# A nanobody against an EthD family reductase

The target, an EthD family reductase from Actinomycetes (possibly one domain of it): MTVRTIALFSRRPGMSFAQFDDYWRETHAPLAAKVPGVVQYIQRHVVPQGDAGEPDNAFGIDGIAVLDYESAEAMEAGWASPDGQKALDDVPNFLGQHYVVVLEDYVVVPES

The starting nanobody: EVQLVESGGGLVQAGGSLRLSCVASGIIIRFRWLAWYRQPPGNERDWVATIISSNTYYADSVKGRFTVSRDNAKNTLYLQMNSLEPEDTATYYCWDFNNPIWGQGTLVTVSS

The predicted pose of the binder on its target:
């Protein structure tokens, strides 16, 4: 049975949003992409506001990651693997707080 | 400082039961991604059970015999192990995805 998770997170204190966004795309994404058992990984980037280039939200959300795994076994084995550990070891370099929930989609209006 | 301390291990006869505890400090375990792993003597660490928020998942080898739960008031994760078999002999570890550091574990020995 496939498992879908969503991670909501804030950037590491002291990073600008631009630094966080570049790090997540260019440095962390290649590490996370190597984690076995992940069948889809979508980064959902917050669109920054105005000339300051900063997110404008009360919850301090800087990014959202959606990961699908082929099973719960694959999910846990992937993060416990050497490549999973490398990706997890990188997390403090760009993330502050983060929170993970398990999701199920219900499509009301499909994309055209 | 985040600490997870496992306890409740011991020697038990096959068919018996034990409840393992993992007391957390420095974090609030409510809604976190937490897991139990075990390392049999001379073998690699194996996944046992996971709780993400209120969703639970189990390795096939323990499904129906083990139950993971948490007590938010005591900030404690539990693993209830029933119908124990000699193959369940291992050092058991709790694991926090957000702070993926391994502790000392608690030894469970199941005799025939």
């Amino acid at each position: 049975m496939t498992v879908r998770t969503i991670a909501l997170f804030s950037r590491r204190p002291g990073m600008s949003f631009a630094q966080f966004d570049d790090y997540w795309r260019e440095t962390h994404a290649p590490l996370a992409a190597k984690v076995p058992g992940v069948v889809q990984y979508i980064q959902r980037h917050v669109v920054p506001q105005g000339d300051a280039g900063e997110p404008d939200n009360a919850f301090g959300i800087d990014g959202i990651a959606v990961l699908d795994y082929e099973s719960a076994e694959a999910m846990e084995a992937g993060w416990a693997s050497p490549d999973g550990q490398k990706a997890l070891d990188d997390v403090p370099n760009f993330l502050g707080q983060h929170y993970v929930v398990v999701l199920e989609d219900y499509v009301v209006v499909p994309e055209s | 400082e985040v600490q997870l301390v496992e306890s409740g291990g011991g020697l038990v006869q096959a068919g018996g039961s034990l409840r393992l505890s993992c007391v957390a400090s420095g974090i609030i375990i409510r809604f976190r991604w937490l897991a139990w792993y075990r390392q049999p003597p001379g073998n690699e660490r194996d996944w046992v059970a996971t709780i993400i928020s209120s969703n639970t998942y189990y390795a096939d080898s323990v499904k129906g015999r083990f139950t993971v739960s948490r007590d938010n008031a005591k900030n404690t994760l539990y693993l209830q192990m029933n119908s124990l078999e000699p193959e369940d002999t291992a050092t058991y570890y709790c694991w926090d995805f957000n702070n993926p550091i391994w502790g000392q574990g608690t030894l469970v020995t199941v005799s025939s």

Residues are numbered sequentially along each chain, not by an antibody scheme. The site combines a helical face of the target, including Glu76, Trp79 and Leu88, with a strand running from His98 to Val102. The binder's Trp33 spans both, its CDR2 loop meets the strand and the start of a helix, and CDR3 lies against Trp79, Leu88 and His98.

All structures and binding effects here are model predictions, and experiments might disagree. Each round mutates the binder and compares the result with the incumbent, the best design so far.

## The loops along the target's strand

What does Phe31→Leu + Thr50→Pro + Asn98→Pro do? Predicted affinity falls sharply, and no reliable pose emerges. In the incumbent, Phe31 rests on the target's Tyr99, Thr50 hydrogen-bonds to its Glu76, and Asn98 to its His98. Proline cannot donate such bonds and constrains the backbone, though no single mutation can be blamed.

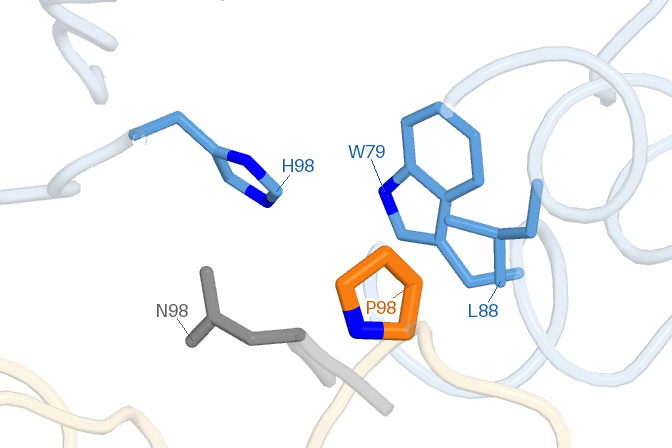
Asn98→Pro overlaid on the earlier pose near target Trp79, Leu88 and His98, with the old side chain gray, the new one orange and target residues blue. These views use one predicted model apiece and draw its polar contacts as dashes; the text follows the consensus of the predictions, so the two can differ.

Can CDR2 take Ile52→Leu? Predicted affinity drops steeply. Ile52 sits against the target's Met75 and Val102, whereas the leucine variant cannot be placed with confidence. The side chains are equally large and hydrophobic, so isoleucine's branch near the backbone probably matters for the fit.

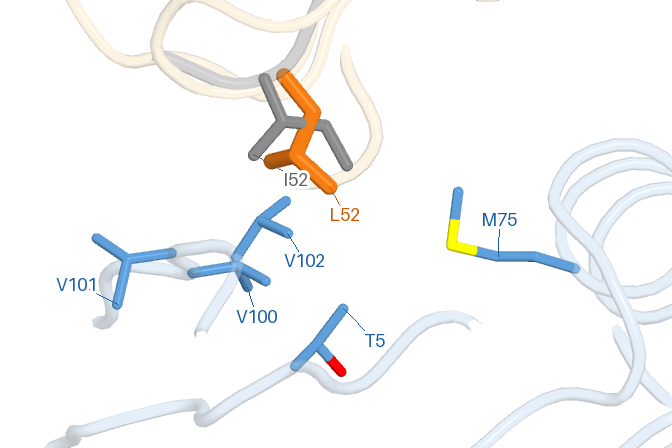
Ile52→Leu beside target Met75, Val100 and Val102.

How about Phe31→Tyr in CDR1? Predicted affinity falls. The original ring lies on the target's Tyr99, and with a hydroxyl added the pose becomes uncertain. The longer side chain may fit poorly, but the contacts do not show why.

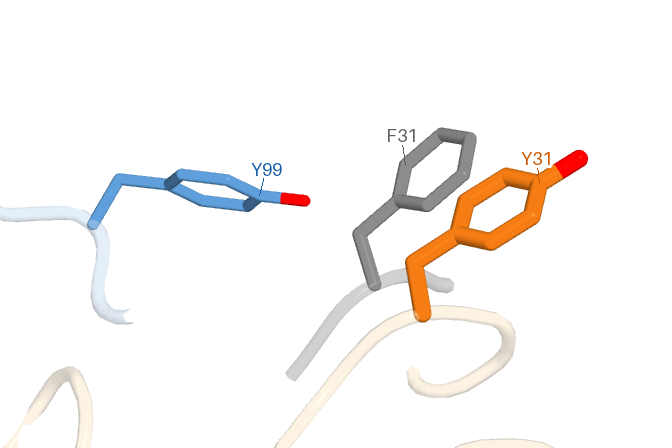
Phe31→Tyr next to target Tyr99.

What follows from Ala59→Val + Pro100→Leu? The result is a large fall in predicted affinity, with no dependable pose. Ala59 in CDR2 has no lasting target contact, while Pro100 in CDR3 touches the target's Leu88. Added bulk at either position could be responsible.

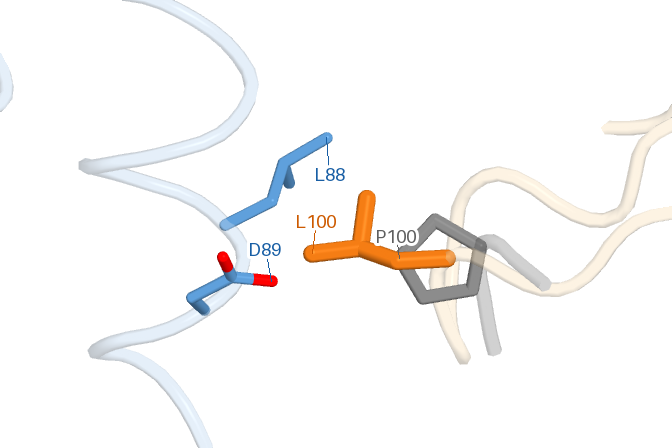
Pro100→Leu overlaid on the earlier pose, with target Leu88 and Asp89.

And Trp33→Val + Asn55→Leu + Asn98→Ile? Predicted affinity falls far, and the binder finds no settled position. Trp33 covers the target's Met75, Trp79 and Val100 and hydrogen-bonds to Glu76, a reach valine cannot match. Isoleucine also lacks the amide of the binder's Asn98, and Asn55 changes beside the target's Val102, so the causes remain entangled.

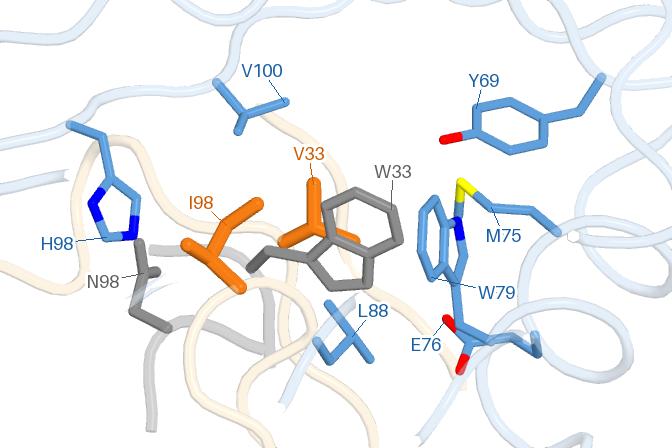
Trp33→Val + Asn98→Ile among target Met75, Glu76, Trp79, His98 and Val100.

## CDR2 and CDR3 against the helices

How does Ser53→Asn + Asn55→Arg + Tyr57→Phe fare in CDR2? Predicted affinity rises, and this becomes the incumbent. Tyr57 touched the target's Ala72, and Phe57 reaches Val3 and Val102 as well, perhaps because a ring without a hydroxyl suits this nonpolar patch. Arg55 keeps the contact with Val102, while position 53 goes from grazing the target's Tyr99 to having no steady partner. The credit belongs to the set.

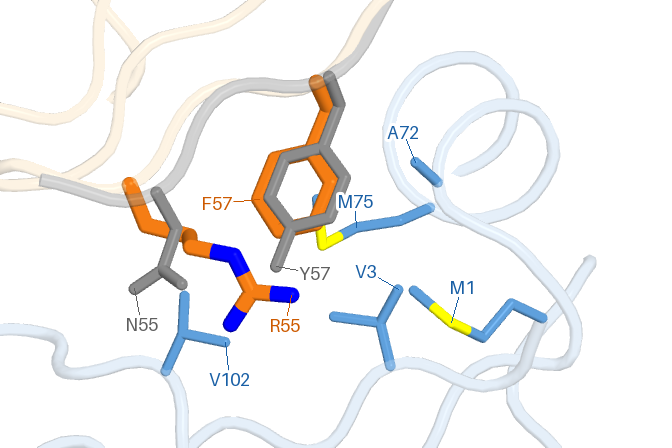
Tyr57→Phe + Asn55→Arg near target Val3, Ala72 and Val102.

What happens with Thr50→Val + Phe97→Tyr? Predicted affinity falls heavily, leaving no trustworthy pose. Valine resembles threonine in shape but lacks the hydroxyl that bonds to the target's Glu76. Tyrosine adds a hydroxyl where Phe97 nestles against the target's Trp79 and Leu88. Either could be a polarity mismatch.

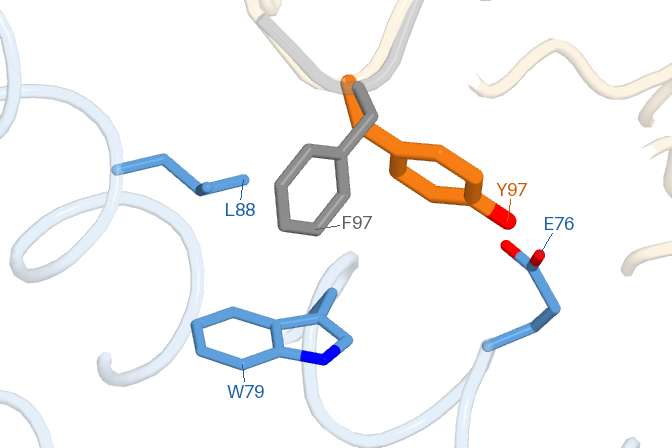
Phe97→Tyr overlaid on the earlier pose, with target Glu76, Trp79 and Leu88.

What of Ala35→Pro + Thr50→Gln + Phe97→Leu? Here predicted affinity falls a long way, and the placement is unreliable. Ala35 only brushes the target's Glu76, but proline could distort the binder's backbone. Glutamine may be too long to reproduce Thr50's bond to Glu76, and leucine gives up the flat ring facing the target's Trp79 and Leu88.

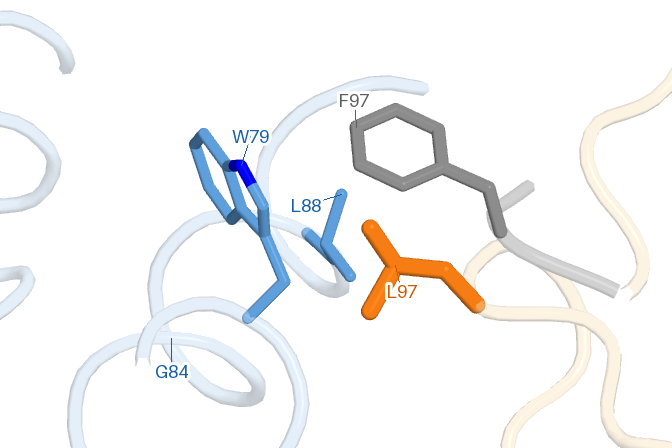
Phe97→Leu overlaid on the earlier pose, with target Trp79, Gly84 and Leu88.

Does Pro100→Asn in CDR3 make a difference? Predicted affinity rises sharply, and the mutation is carried forward. Asparagine retains proline's contact with the target's Leu88 and adds hydrogen bonds to Gln85 and Asp89. This mutation stands alone, so it earns the credit, most likely by engaging polar neighbors that proline left unused.

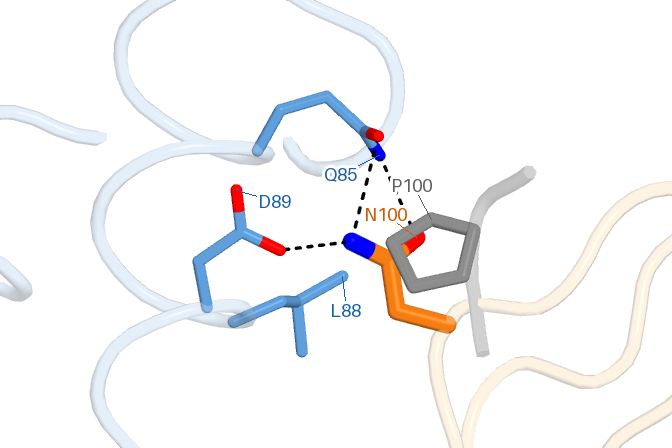
Pro100→Asn with target Gln85, Leu88 and Asp89.

## Between helix and strand

What comes of Phe31→His + Trp33→Arg + Ile52→Ser? Predicted affinity falls steeply. Arg33 forms a salt bridge with the target's Glu76 and still meets Met75, but loses Trp79 and Val100. Ser52 only skims the target's Val100 and Val102, which Ile52 now covers in the incumbent, and His31 leaves Tyr99.

Elsewhere, the binder's Trp95 and Phe97 pick up the target's Trp79 and Val100, respectively, while Phe57 loses Val3 and Asn53 loses a contact it has since made with Tyr99. The salt bridge apparently cannot repay the lost packing.

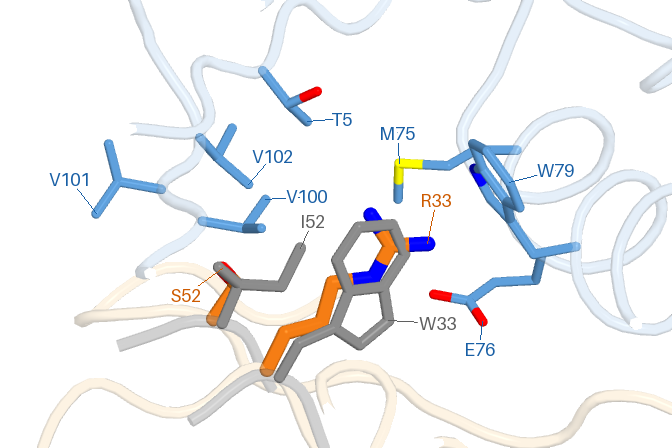
Trp33→Arg + Ile52→Ser amid target Met75, Glu76, Trp79, Val100 and Val102.

Where does Phe31→Pro + Thr50→Ile + Asn98→Phe lead? There is a large fall in predicted affinity and no convincing pose. The binder gives up its ring against the target's Tyr99 and its hydroxyl toward Glu76. Its Asn98, which in the incumbent bonds with the target's His98 through interactions involving the backbone, becomes bulky and nonpolar. Any of these could contribute.

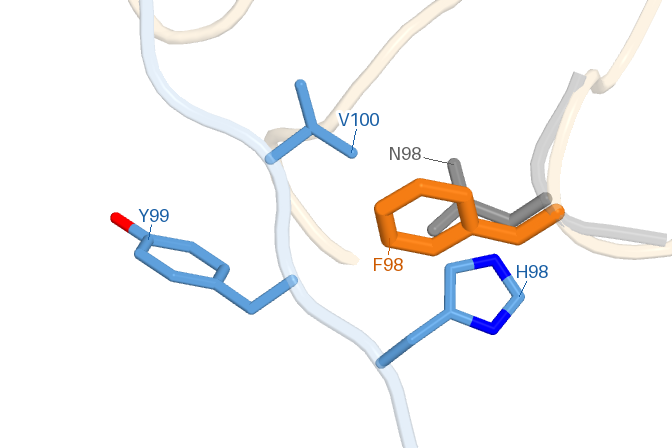
Asn98→Phe overlaid on the earlier pose, with target His98, Tyr99 and Val100.

How does Arg32→Asn + Arg55→Asn compare? Predicted affinity rises, giving a new incumbent with the original residue back at position 55. That position touches the target's Val102 either way, and position 32 in CDR1 has no steady contact before or after. The binder's Trp95 gains the target's Trp79, but the contacts at the mutated positions do not explain the rise.

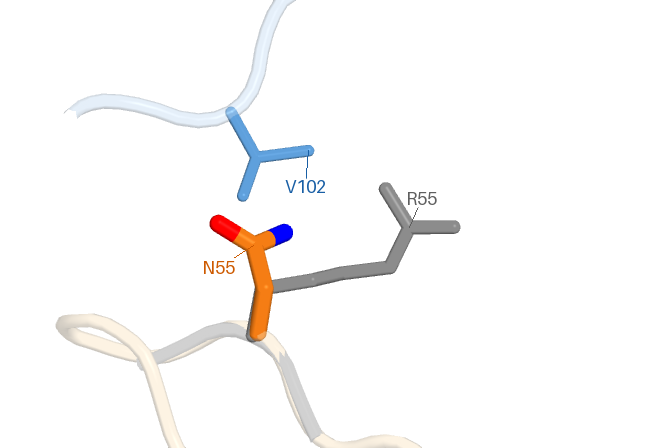
Arg55→Asn beside target Val102.

What is the effect of Thr50→His + Trp95→Lys? Predicted affinity drops sharply, and the pose is no longer well defined. A flexible, charged lysine is probably a poor substitute for the broad ring against the target's Trp79 and Leu88. Histidine may also crowd the spot where Thr50 bonds to the target's Glu76.

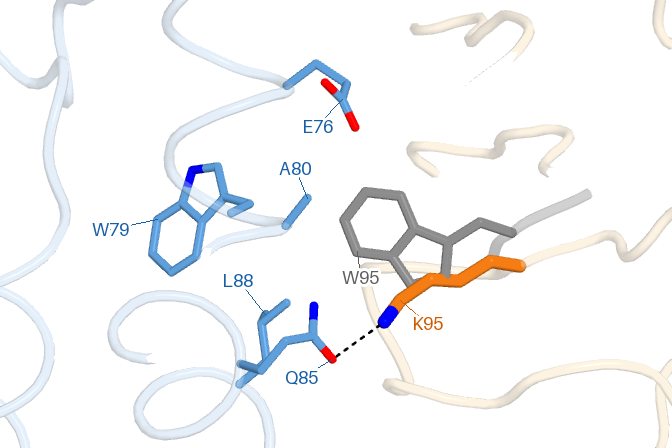
Trp95→Lys near target Glu76, Trp79, Ala80 and Leu88.

## Around the strand and CDR3

What does Phe31→His do by itself? Predicted affinity holds about level, and the incumbent stays. Histidine rests on the target's Tyr99 as phenylalanine does. Since tyrosine fared worse, ring length may matter more than polarity here. The result also points toward Arg33 or Ser52 in the earlier combination containing His31.

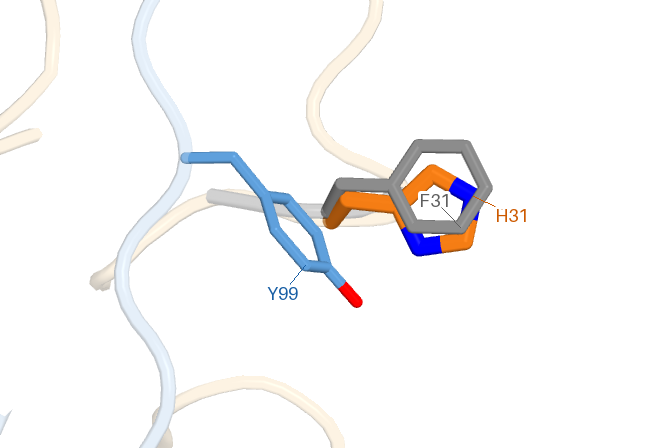
Phe31→His against target Tyr99.

And Asn55→Leu alone? Predicted affinity is essentially unchanged, so Asn55 remains. Leucine still meets the target's Val102, but the binder's Ile52 loses Val100, Phe57 loses Val3, and Asn53 loses the incumbent's hydrogen bond to the Val100 backbone. Any benefit from a more hydrophobic side chain may be offset by these shifts.

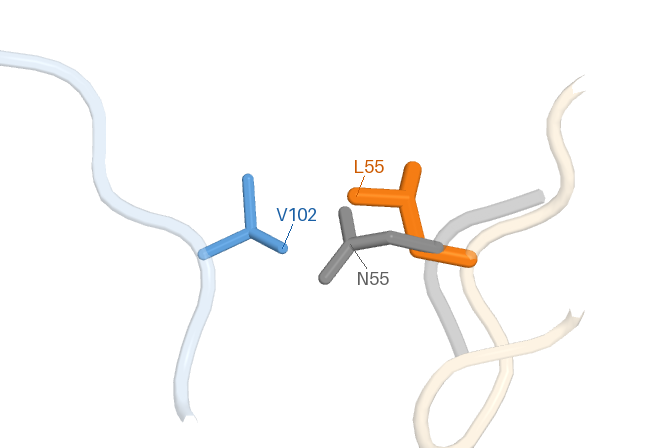
Asn55→Leu next to target Val102.

What about Asn32→Ser + Asn98→Ser + Asn100→Ala? Predicted affinity falls substantially. Position 32 still has no steady partner. Ser98 hydrogen-bonds to the target's His98 but lacks asparagine's backbone interactions and packing. Ala100 keeps the target's Leu88 and loses the bonds to Gln85 and Asp89. A thinner polar network in CDR3 is the likely cause, though no mutation is isolated.

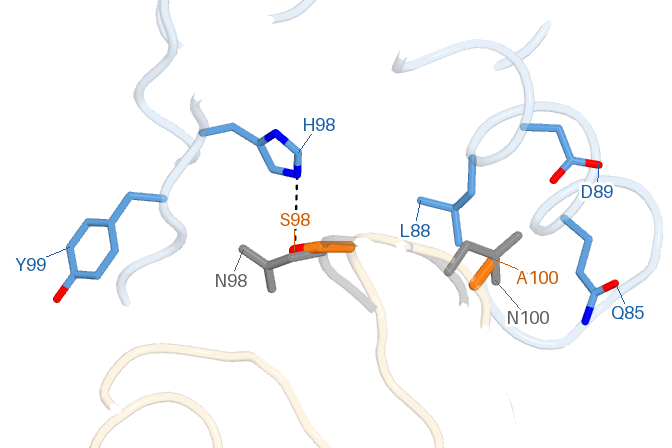
Asn100→Ala + Asn98→Ser with target Gln85, Leu88, Asp89 and His98.

## What the target wants

The best design overall carries Arg32→Asn + Ser53→Asn + Tyr57→Phe + Pro100→Asn. Its modelled interface is confident, and its predicted affinity is far above that of the start.

Its sequence: EVQLVESGGGLVQAGGSLRLSCVASGIIIRFNWLAWYRQPPGNERDWVATIINSNTFYADSVKGRFTVSRDNAKNTLYLQMNSLEPEDTATYYCWDFNNNIWGQGTLVTVSS

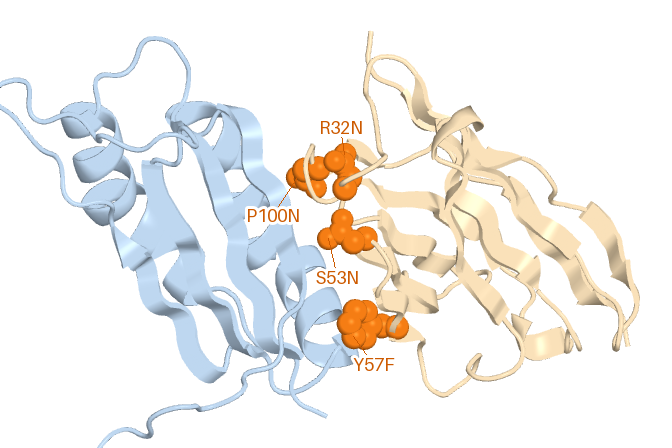
The whole final complex, with the target pale blue, the binder pale orange and side chains that differ from the start as orange spheres.

The predictions favor a shape-matched hydrophobic core. The binder's Trp33 bridges the target's helix and strand, Trp95 and Phe97 cover its Trp79 and Leu88, and Phe57 meets its Val3, Ala72 and Val102. Ile52 fits against the target's Val100 and Val102, where even leucine is disfavored.

They also favor well-placed hydrogen bonds. The target's Glu76 is served by the binder's Trp33, Thr50 and framework Tyr37, with framework Trp47 packed alongside. The binder's Asn98 pairs with the target's His98, and Asn53 with the backbone of its Val100. Asn100, reaching the target's Gln85 and Asp89, gives the clearest single gain.

Position 31 accepts phenylalanine or histidine more readily than tyrosine, and position 55 tolerates asparagine or leucine. The predictions argue against replacing the core aromatics, Thr50 or Asn98, and against new prolines in the binding loops, though those changes were only ever tried in combination.